Scientist: The target is a leucine-rich repeat protein from Bacteroides, possibly one domain of it: MTGCKYWGCNSLTDINFSDNITFIDDNAFWECTSLTSMLLPKSIAGIGDNAFTGCTNLTKIYINREEPPFIEKRTFYRTNGELVIYVPKGCKERYKNSETWRTLNIIEME

The starting binder is this nanobody: EVQLLESGGGEVQPGGSLRLSCAASGFAVSDHRMSWYRQAPGKQREWVSVINDPGKTNYAESVKGRFTISRDNAKNTLYLQMSSLRAEDTAVYYCARHLSHGGIISYNSWGQGTLVTVKP

Predicted structure:
């Protein structure tokens, strides 16, 4: 049961991420239906394929990185239809100009 | 003991090229995601490029098309080929080994760095 230690978490905003977290791996939160929100620090540079596939209760992701991290085609496959990606103030257009992010619902953090 | 030694930095004119090397010991570069990072004076360290264990690569947008990451598994060495260099590429460059904890990938070791200076 690889990577299953984090399955069942309601939110990873309570997990203490160090400033050296760089990637979320492929399939990392595959079908993690208990996950409702996540905070990604500004060090995040990429999110793997299927990383959040099947996270049907995930409605909010906060990303502190001004430049969009790289993502794959199925990173958010079969997520909640109301998923909102919160990005830093002033960065919405940068995310919307990304070929891979522009199809997602992007809102600037207050 | 894990060790990473960067080399190949120097001064270069705008538009020039350099190849950086990172000699690794204590582990096989082929078994880990490996990255280059850089830190310009007064700035935070930023990620530049990654190569994963099957060999897939990704780049920060600011260097895409100009930099190429590669490795030589027989020499246990990571490379960064830099071309079309600009003044904003001036930084100390670090190679880093990544570790995974429950699908979260971070680095836990890097070398002392090699300085690249692109003249204005």
């Amino acid at each position: 049961m690889t990577g299953c230690k984090y399955w069942g978490c309601n939110s990873l905003t309570d997990i203490n991420f160090s400033d050296n977290i760089t990637f979320i791996d492929d399939n990392a939160f595959w079908e993690c239906t208990s996950l409702t929100s996540m905070l990604l620090p500004k060090s995040i540079a990429g999110i793997g394929d299927n990383a959040f596939t099947g996270c049907t209760n995930l409605t909010k992701i906060y990303i502190n990185r001004e430049e969009p991290p790289f993502i794959e085609k199925r990173t958010f496959y079969r997520t909640n239809g109301e998923l909102v990606i919160y990005v830093p103030k002033g960065c919405k257009e940068r995310y919307k100009n990304s070929e891979t992010w522009r199809t997602l619902n992007i809102i600037e953090m207050e | 003991e894990v060790q990473l030694l960067e080399s190949g930095g120097g001064e270069v004119q705008p538009g020039g090229s350099l190849r950086l090397s990172c000699a690794a010991s204590g582990f096989a570069v082929s078994d880990h995601r490996m990255s280059w990072y850089r830190q310009a004076p007064g700035k935070q360290r930023e990620w530049v490029s990654v190569i994963n264990d099957p060999g897939k690569t990704n780049y920060a947008e600011s260097v895409k098309g100009r930099f190429t990451i590669s490795r030589d598994n027989a020499k246990n060495t990571l490379y960064l080929q830099m071309s079309s260099l600009r003044a904003e590429d001036t930084a100390v460059y670090y190679c880093a080994r990544h570790l995974s904890h429950g699908g979260i990938i971070s680095y836990n070791s890097w070398g002392q760095g090699t300085l690249v200076t692109v003249k204005p």

All structures and binding outcomes here are computational estimates, and none has been measured.

Numbering sequentially along each chain, the first round makes two swaps in the binder's CDR3 loop, G102→A and I104→N. What happens?

Colleague: The pair is predicted to impair binding severely. G102 only grazes the target's Y6, while I104 sits against its hydrophobic F17, I21 and F29. The variant has no reliable pose. Putting polar asparagine into that greasy patch is a plausible cause, but the swaps aren't separated.

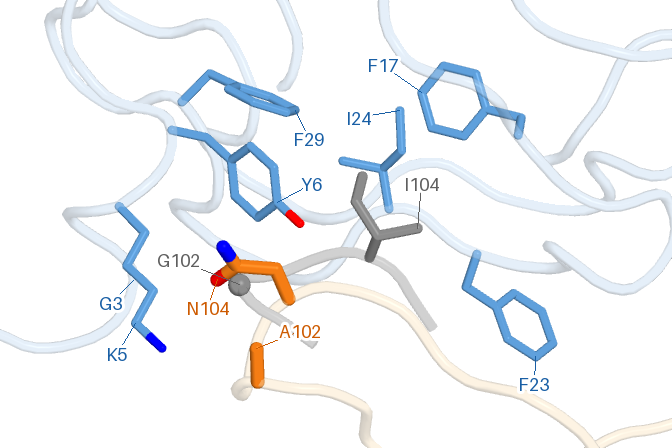
I104→N and G102→A laid onto the earlier pose, with old side chains gray, new ones orange, and target residues including Y6, F17 and F29 blue. The close-ups each come from a single predicted structure, whose polar contacts are dashed; the description keeps to bonds found in a majority of the models.

Scientist: What about G102→E with I104→H?

Colleague: Again the design is far less likely to bind, by the model, and it cannot be placed with confidence. Both pairs replace I104 with something more polar, which suggests that the patch needs a hydrophobic partner, though the glutamate may contribute. The starting design remains the current lead.

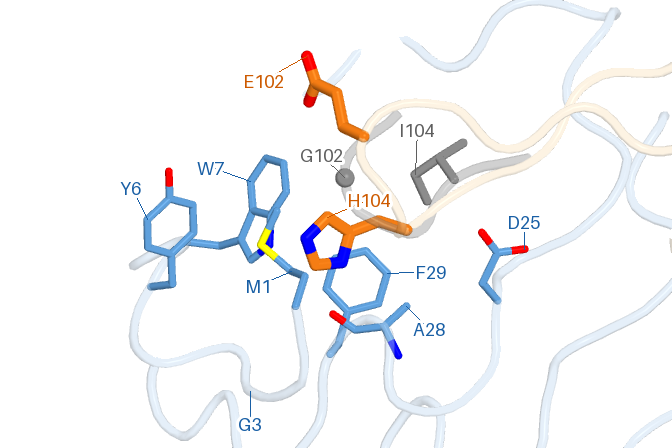
I104→H and G102→E, with the target's Y6, W7, D25 and F29.

Scientist: Further along CDR3, what does S106→T do?

Colleague: It is predicted to be harmless, with no real gain. Serine rests against the target's N20, and threonine's extra methyl group comes with an added contact to I21. The binder's I105 gains a backbone hydrogen bond to the target's T22 while framework Y37 loses its bond there, so the changes may cancel. Serine stays.

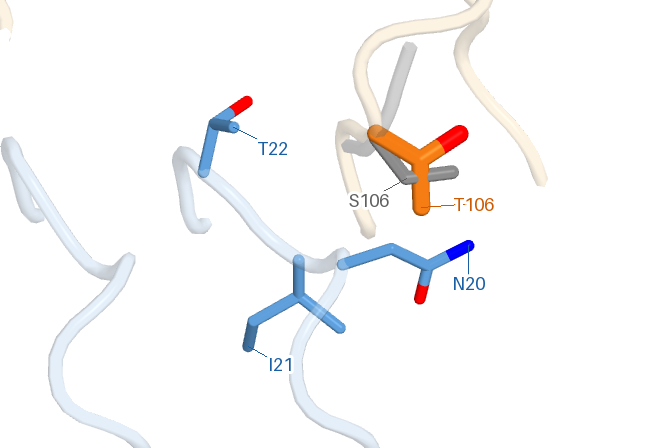
S106→T, with the target's N20, I21 and T22.

Scientist: And N58→W, in CDR2?

Colleague: The modelled interaction gets weaker. N58 lies against the target's F70, which might seem a good partner for another aromatic ring, but the variant has no dependable pose. Tryptophan may be too bulky here, although there are no new contacts to confirm that.

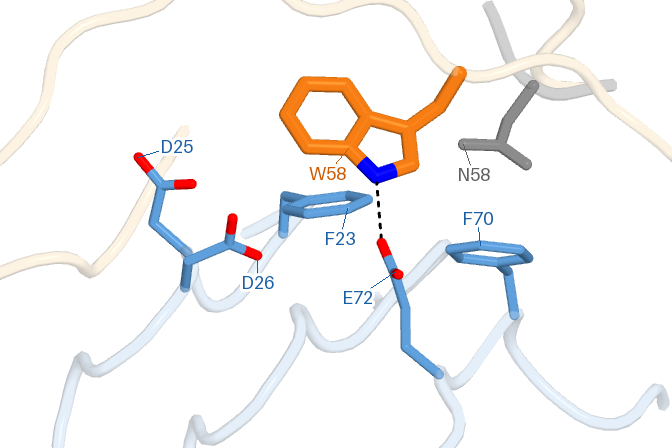
N58→W, with target residues including F70 and E72.

Scientist: Also in CDR2, how does P54→R fare?

Colleague: This swap is predicted to improve binding, and it enters the current lead. Proline has no consistent contact, whereas arginine forms a salt bridge with the target's D26. A long, positive side chain probably suits this acidic loop. Nearby, the target's T22 gains hydrogen bonds from the binder's H98 and I105 and loses the one from Y37.

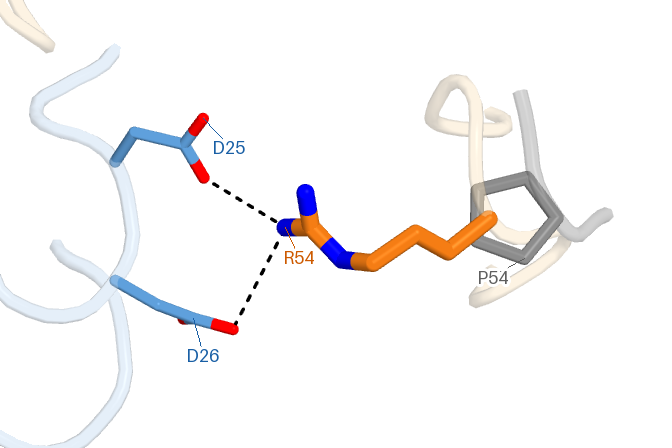
P54→R, with the target's D25 and D26.

Scientist: With R54 in place, what about V50→I in the same loop?

Colleague: It is predicted to be harmful. Valine touches both F23 and F70 on the target. Isoleucine keeps only F23, and the binder's R33 loses its own contact with that ring. One extra carbon seems enough to disturb a close fit, so valine stays.

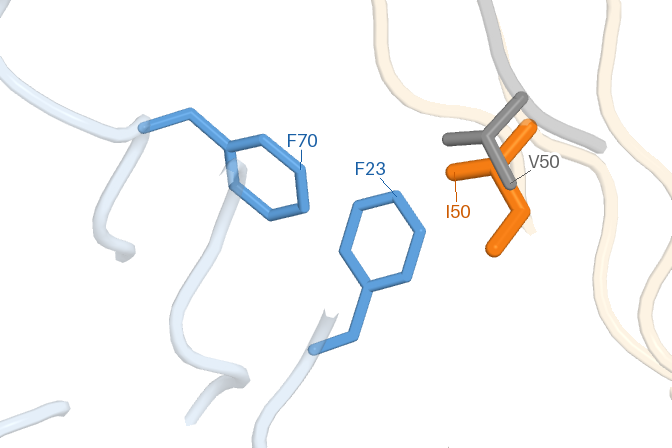
V50→I, with the target's F23 and F70.

Scientist: What does R33→N do in CDR1?

Colleague: The modelled interaction gets much weaker. Arginine lies against the target's F23 and forms a salt bridge with its D25. No trustworthy pose emerges with asparagine, which is uncharged and probably too short to cover that surface.

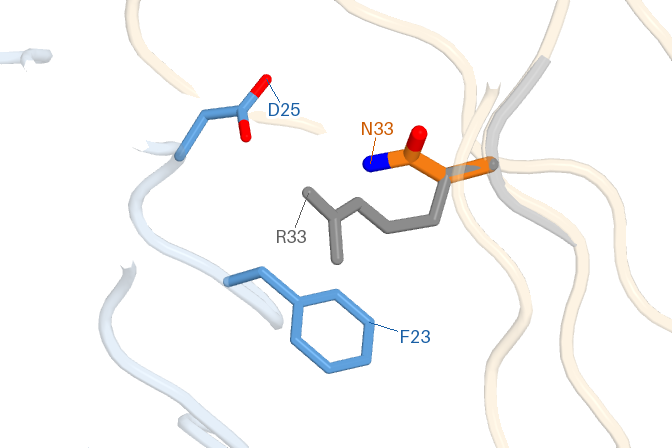
R33→N laid onto the earlier pose, with the target's F23 and D25.

Scientist: Back in CDR3, how about G102→I alone?

Colleague: That is predicted to be damaging. In the current lead, glycine makes a backbone hydrogen bond to the target's W7. Isoleucine trades it for contact with the neighbouring Y6. The added hydrophobic surface may not repay the cost of fitting a large side chain into this loop.

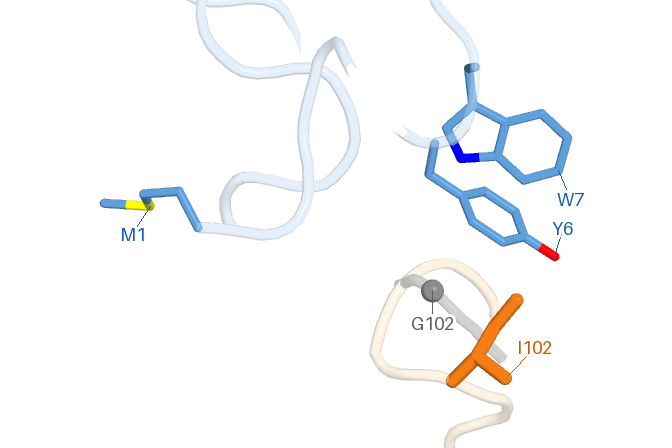
G102→I, with the target's M1, Y6 and W7.

Scientist: The next round combines R54→Y in CDR2 with I105→L in CDR3. What follows?

Colleague: By the model, this variant is less likely to bind. Tyrosine gives up the salt bridge to the target's D26 and finds no stable partner. Leucine keeps the backbone pairing with the target's T22 and F23 and the packing against F23 and D25, but loses an additional bond to T22. The binder's I104 gains contact with the target's I24. Losing the charge is a likely cost, given the earlier P54→R result, but leucine's share is unknown.

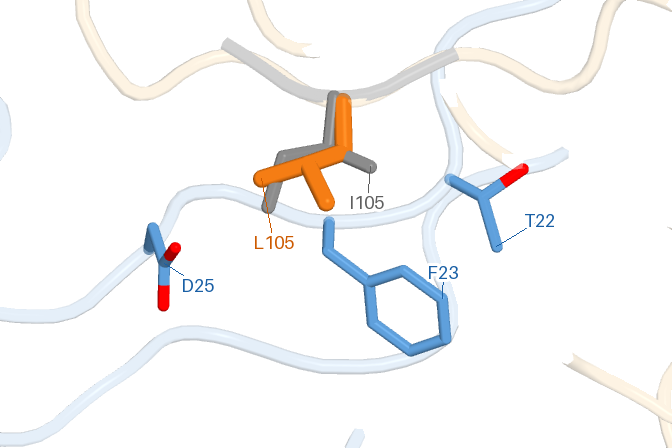
I105→L, with the target's T22, F23 and D25.

Scientist: What happens with R33→W in CDR1?

Colleague: It is predicted to be highly advantageous, and W33 joins R54 in the current lead. Tryptophan lies against the target's F23 and D25, giving up the salt bridge. Since asparagine fares so poorly here, I infer that covering this surface matters more than carrying a charge. Elsewhere, the binder's Y107 gains a backbone hydrogen bond to the target's N20. The improvement comes even though the target's F70 loses contact with binder V50, and its T22 loses a bond each from binder H98 and I105.

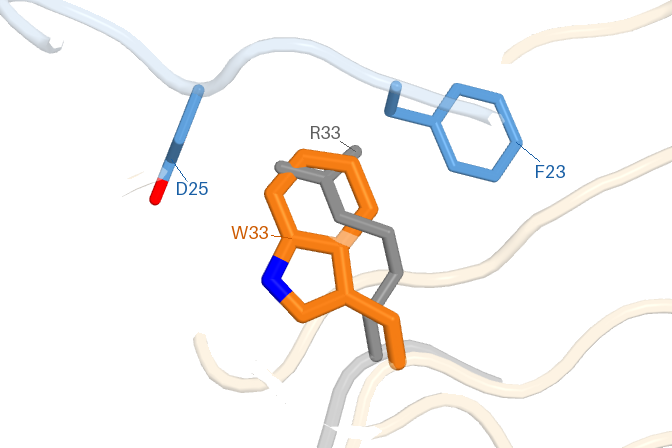
R33→W, with the target's F23 and D25.

Scientist: And N58→H in CDR2 together with H101→P in CDR3?

Colleague: Together they are predicted to impair binding, so neither is kept. H58 still touches the target's F70 and adds a hydrogen bond to its E72. H101 only brushes the target's Y6 and W7, and proline makes no lasting contact. The two bonds to the target's T22 return, while the new one to N20 goes. Proline could restrict the loop's shape, but this round cannot assign the blame.

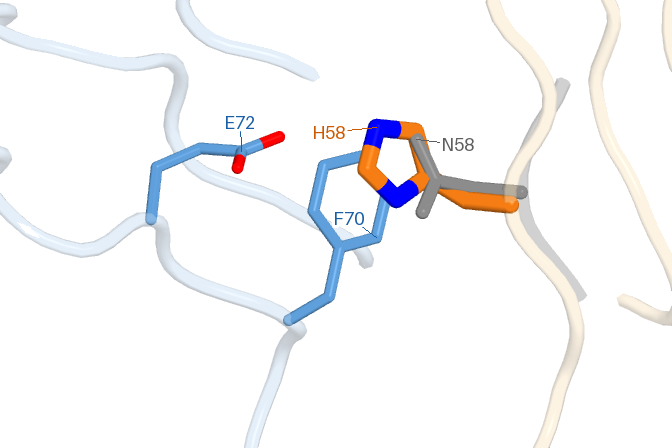
N58→H, with the target's F70 and E72.

Scientist: What about S106→T with Y107→L, both in CDR3?

Colleague: The modelled interaction gets stronger, and both enter the current lead. Threonine rests on the target's N20 as serine does. Leucine loses tyrosine's packing against N20 but keeps the backbone hydrogen bonds. Meanwhile, binder V50 regains the target's F70, and binder H98 and I105 regain their bonds to its T22, so the loop may sit better. S106→T alone is neutral in the starting design, which points to leucine or to the combination.

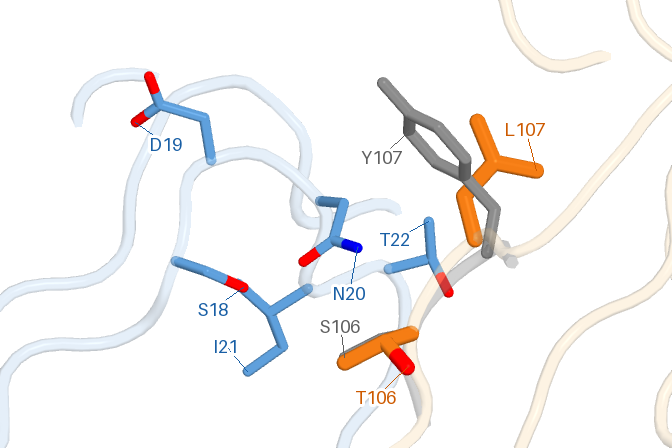
Y107→L and S106→T, with target residues including N20, I21 and T22.

Scientist: How does N58→E in CDR2 fare with I105→W in CDR3?

Colleague: The pair is predicted to be harmful. Glutamate keeps contact with the target's F70 but brings a negative charge close to its E72. Tryptophan preserves the backbone bonds and the packing against the target's F23, but loses D25. Binder I104 and T106 gain contacts with the target's I24 and I21, respectively. Charge repulsion, a poorly fitting ring, or both could outweigh those additions.

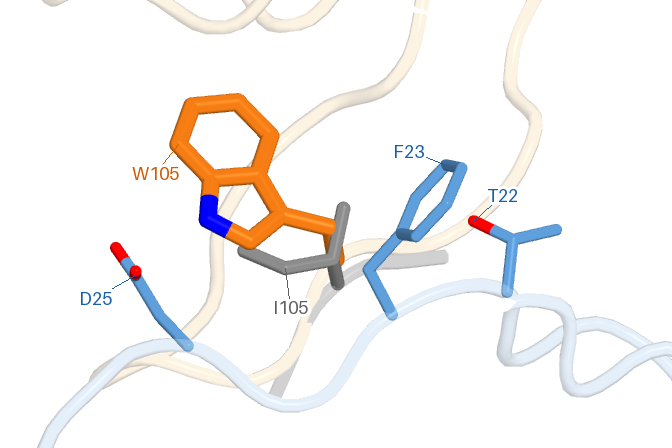
I105→W, with the target's T22, F23 and D25.

Scientist: What does N58→H do by itself?

Colleague: It is predicted to be tolerated, without benefit, so N58 stays. Histidine touches the target's F70 and hydrogen bonds to its E72, while binder V50 loses F70. This makes H101→P the likelier cause of the earlier pair's decline, although the current lead has changed since then.

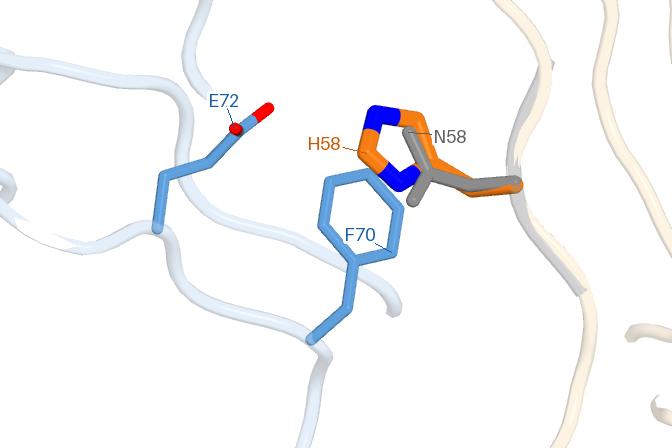
N58→H, beside the target's F70 and E72.

Scientist: And L107→I in CDR3?

Colleague: The design is about as likely to bind as before, by the model. Isoleucine keeps the backbone bonds to the target's N20 and adds side-chain contact with it. That extra packing seems to matter little, and leucine is retained.

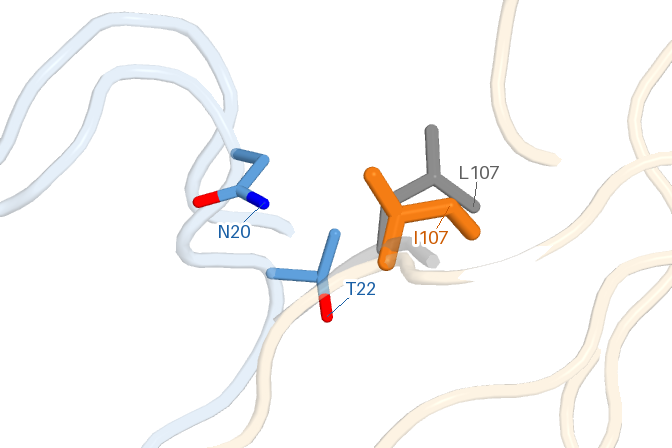
L107→I, with the target's N20 and T22.

Scientist: In the same loop, what about G102→V?

Colleague: It is predicted to be harmless, though glycine stays. In this lead, glycine only skims the target's W7, and valine settles against its Y6. Valine is smaller than the isoleucine tried earlier, and there is now no hydrogen bond to W7 to lose. Either difference could explain the milder outcome.

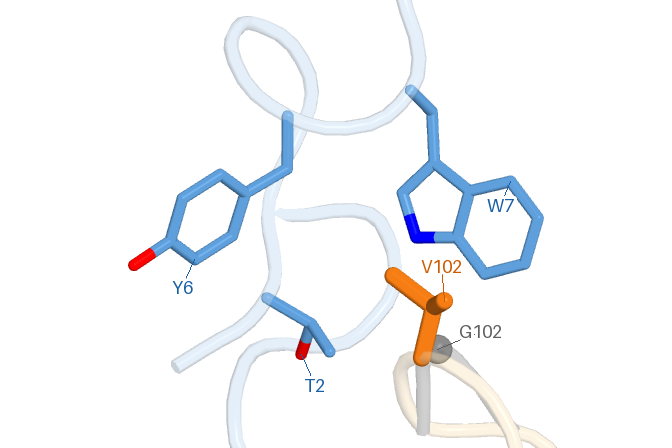
G102→V, with the target's T2, Y6 and W7.

Scientist: What happens with N58→R in CDR2?

Colleague: The modelled interaction is essentially unchanged, and the current lead stands. Arginine keeps contact with the target's F70 and makes a salt bridge to its E72, but binder V50 again loses F70. The binder's K56 already pairs with that glutamate, so another positive charge may add little.

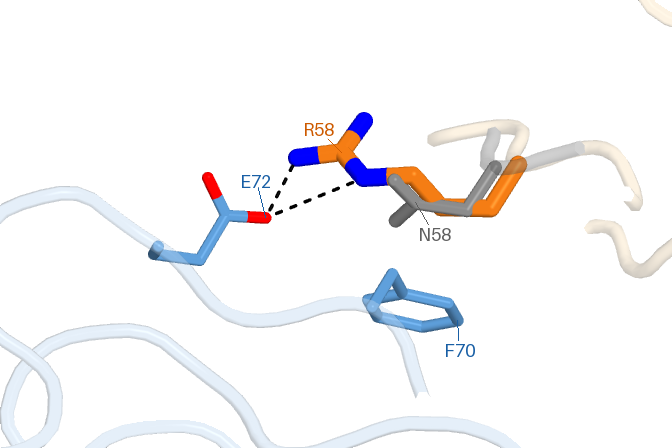
N58→R, with the target's F70 and E72.

Scientist: Which design ranks best overall?

Colleague: The one carrying R33→W, P54→R, S106→T and Y107→L. By the model, it is far more likely to bind than the start, and its interface is confidently predicted. Its sequence is: EVQLLESGGGEVQPGGSLRLSCAASGFAVSDHWMSWYRQAPGKQREWVSVINDRGKTNYAESVKGRFTISRDNAKNTLYLQMSSLRAEDTAVYYCARHLSHGGIITLNSWGQGTLVTVKP

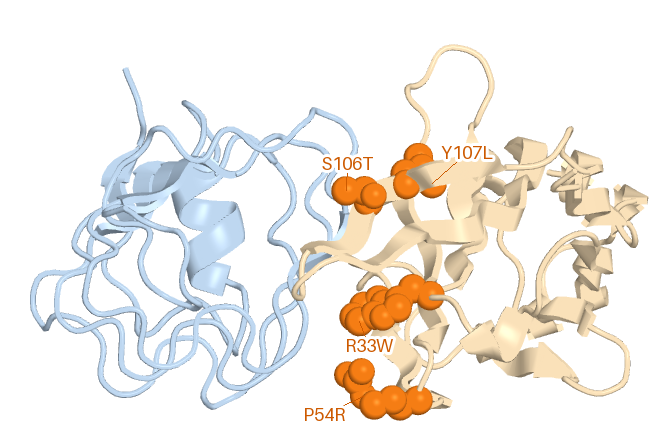
The whole final complex, with the target pale blue, the binder pale orange, and side chains that differ from the start as orange spheres.

Scientist: So what does this target want from a binder?

Colleague: The predictions favor a CDR3 that pairs backbone to backbone with the target, using G103, I105 and L107 along the target's stretch from N20 to D25. Hydrophobic I104 covers the target's F17, I21 and F29. The target's F23 is surrounded by the binder's W33, framework W47, V50, H98 and I105, and the broad aromatic side chain at 33 gives the largest predicted gain. Positive charges meet the acidic residues nearby, with binder R54 reaching D25 and D26 and binder K56 reaching E72.

Elsewhere on the binder, the predictions favor leucine or isoleucine at 107 alongside T106. They allow asparagine, histidine or arginine at 58, and glycine or valine at 102. They disfavor asparagine at 33, isoleucine at 50 or 102, and tryptophan at 58. Paired swaps also warn, less certainly, against polar residues at 104, proline at 101, glutamate at 58, and replacing R54 or I105. Above all, they favor close packing around the target's F23, and an added hydrogen bond or salt bridge does not always improve on it.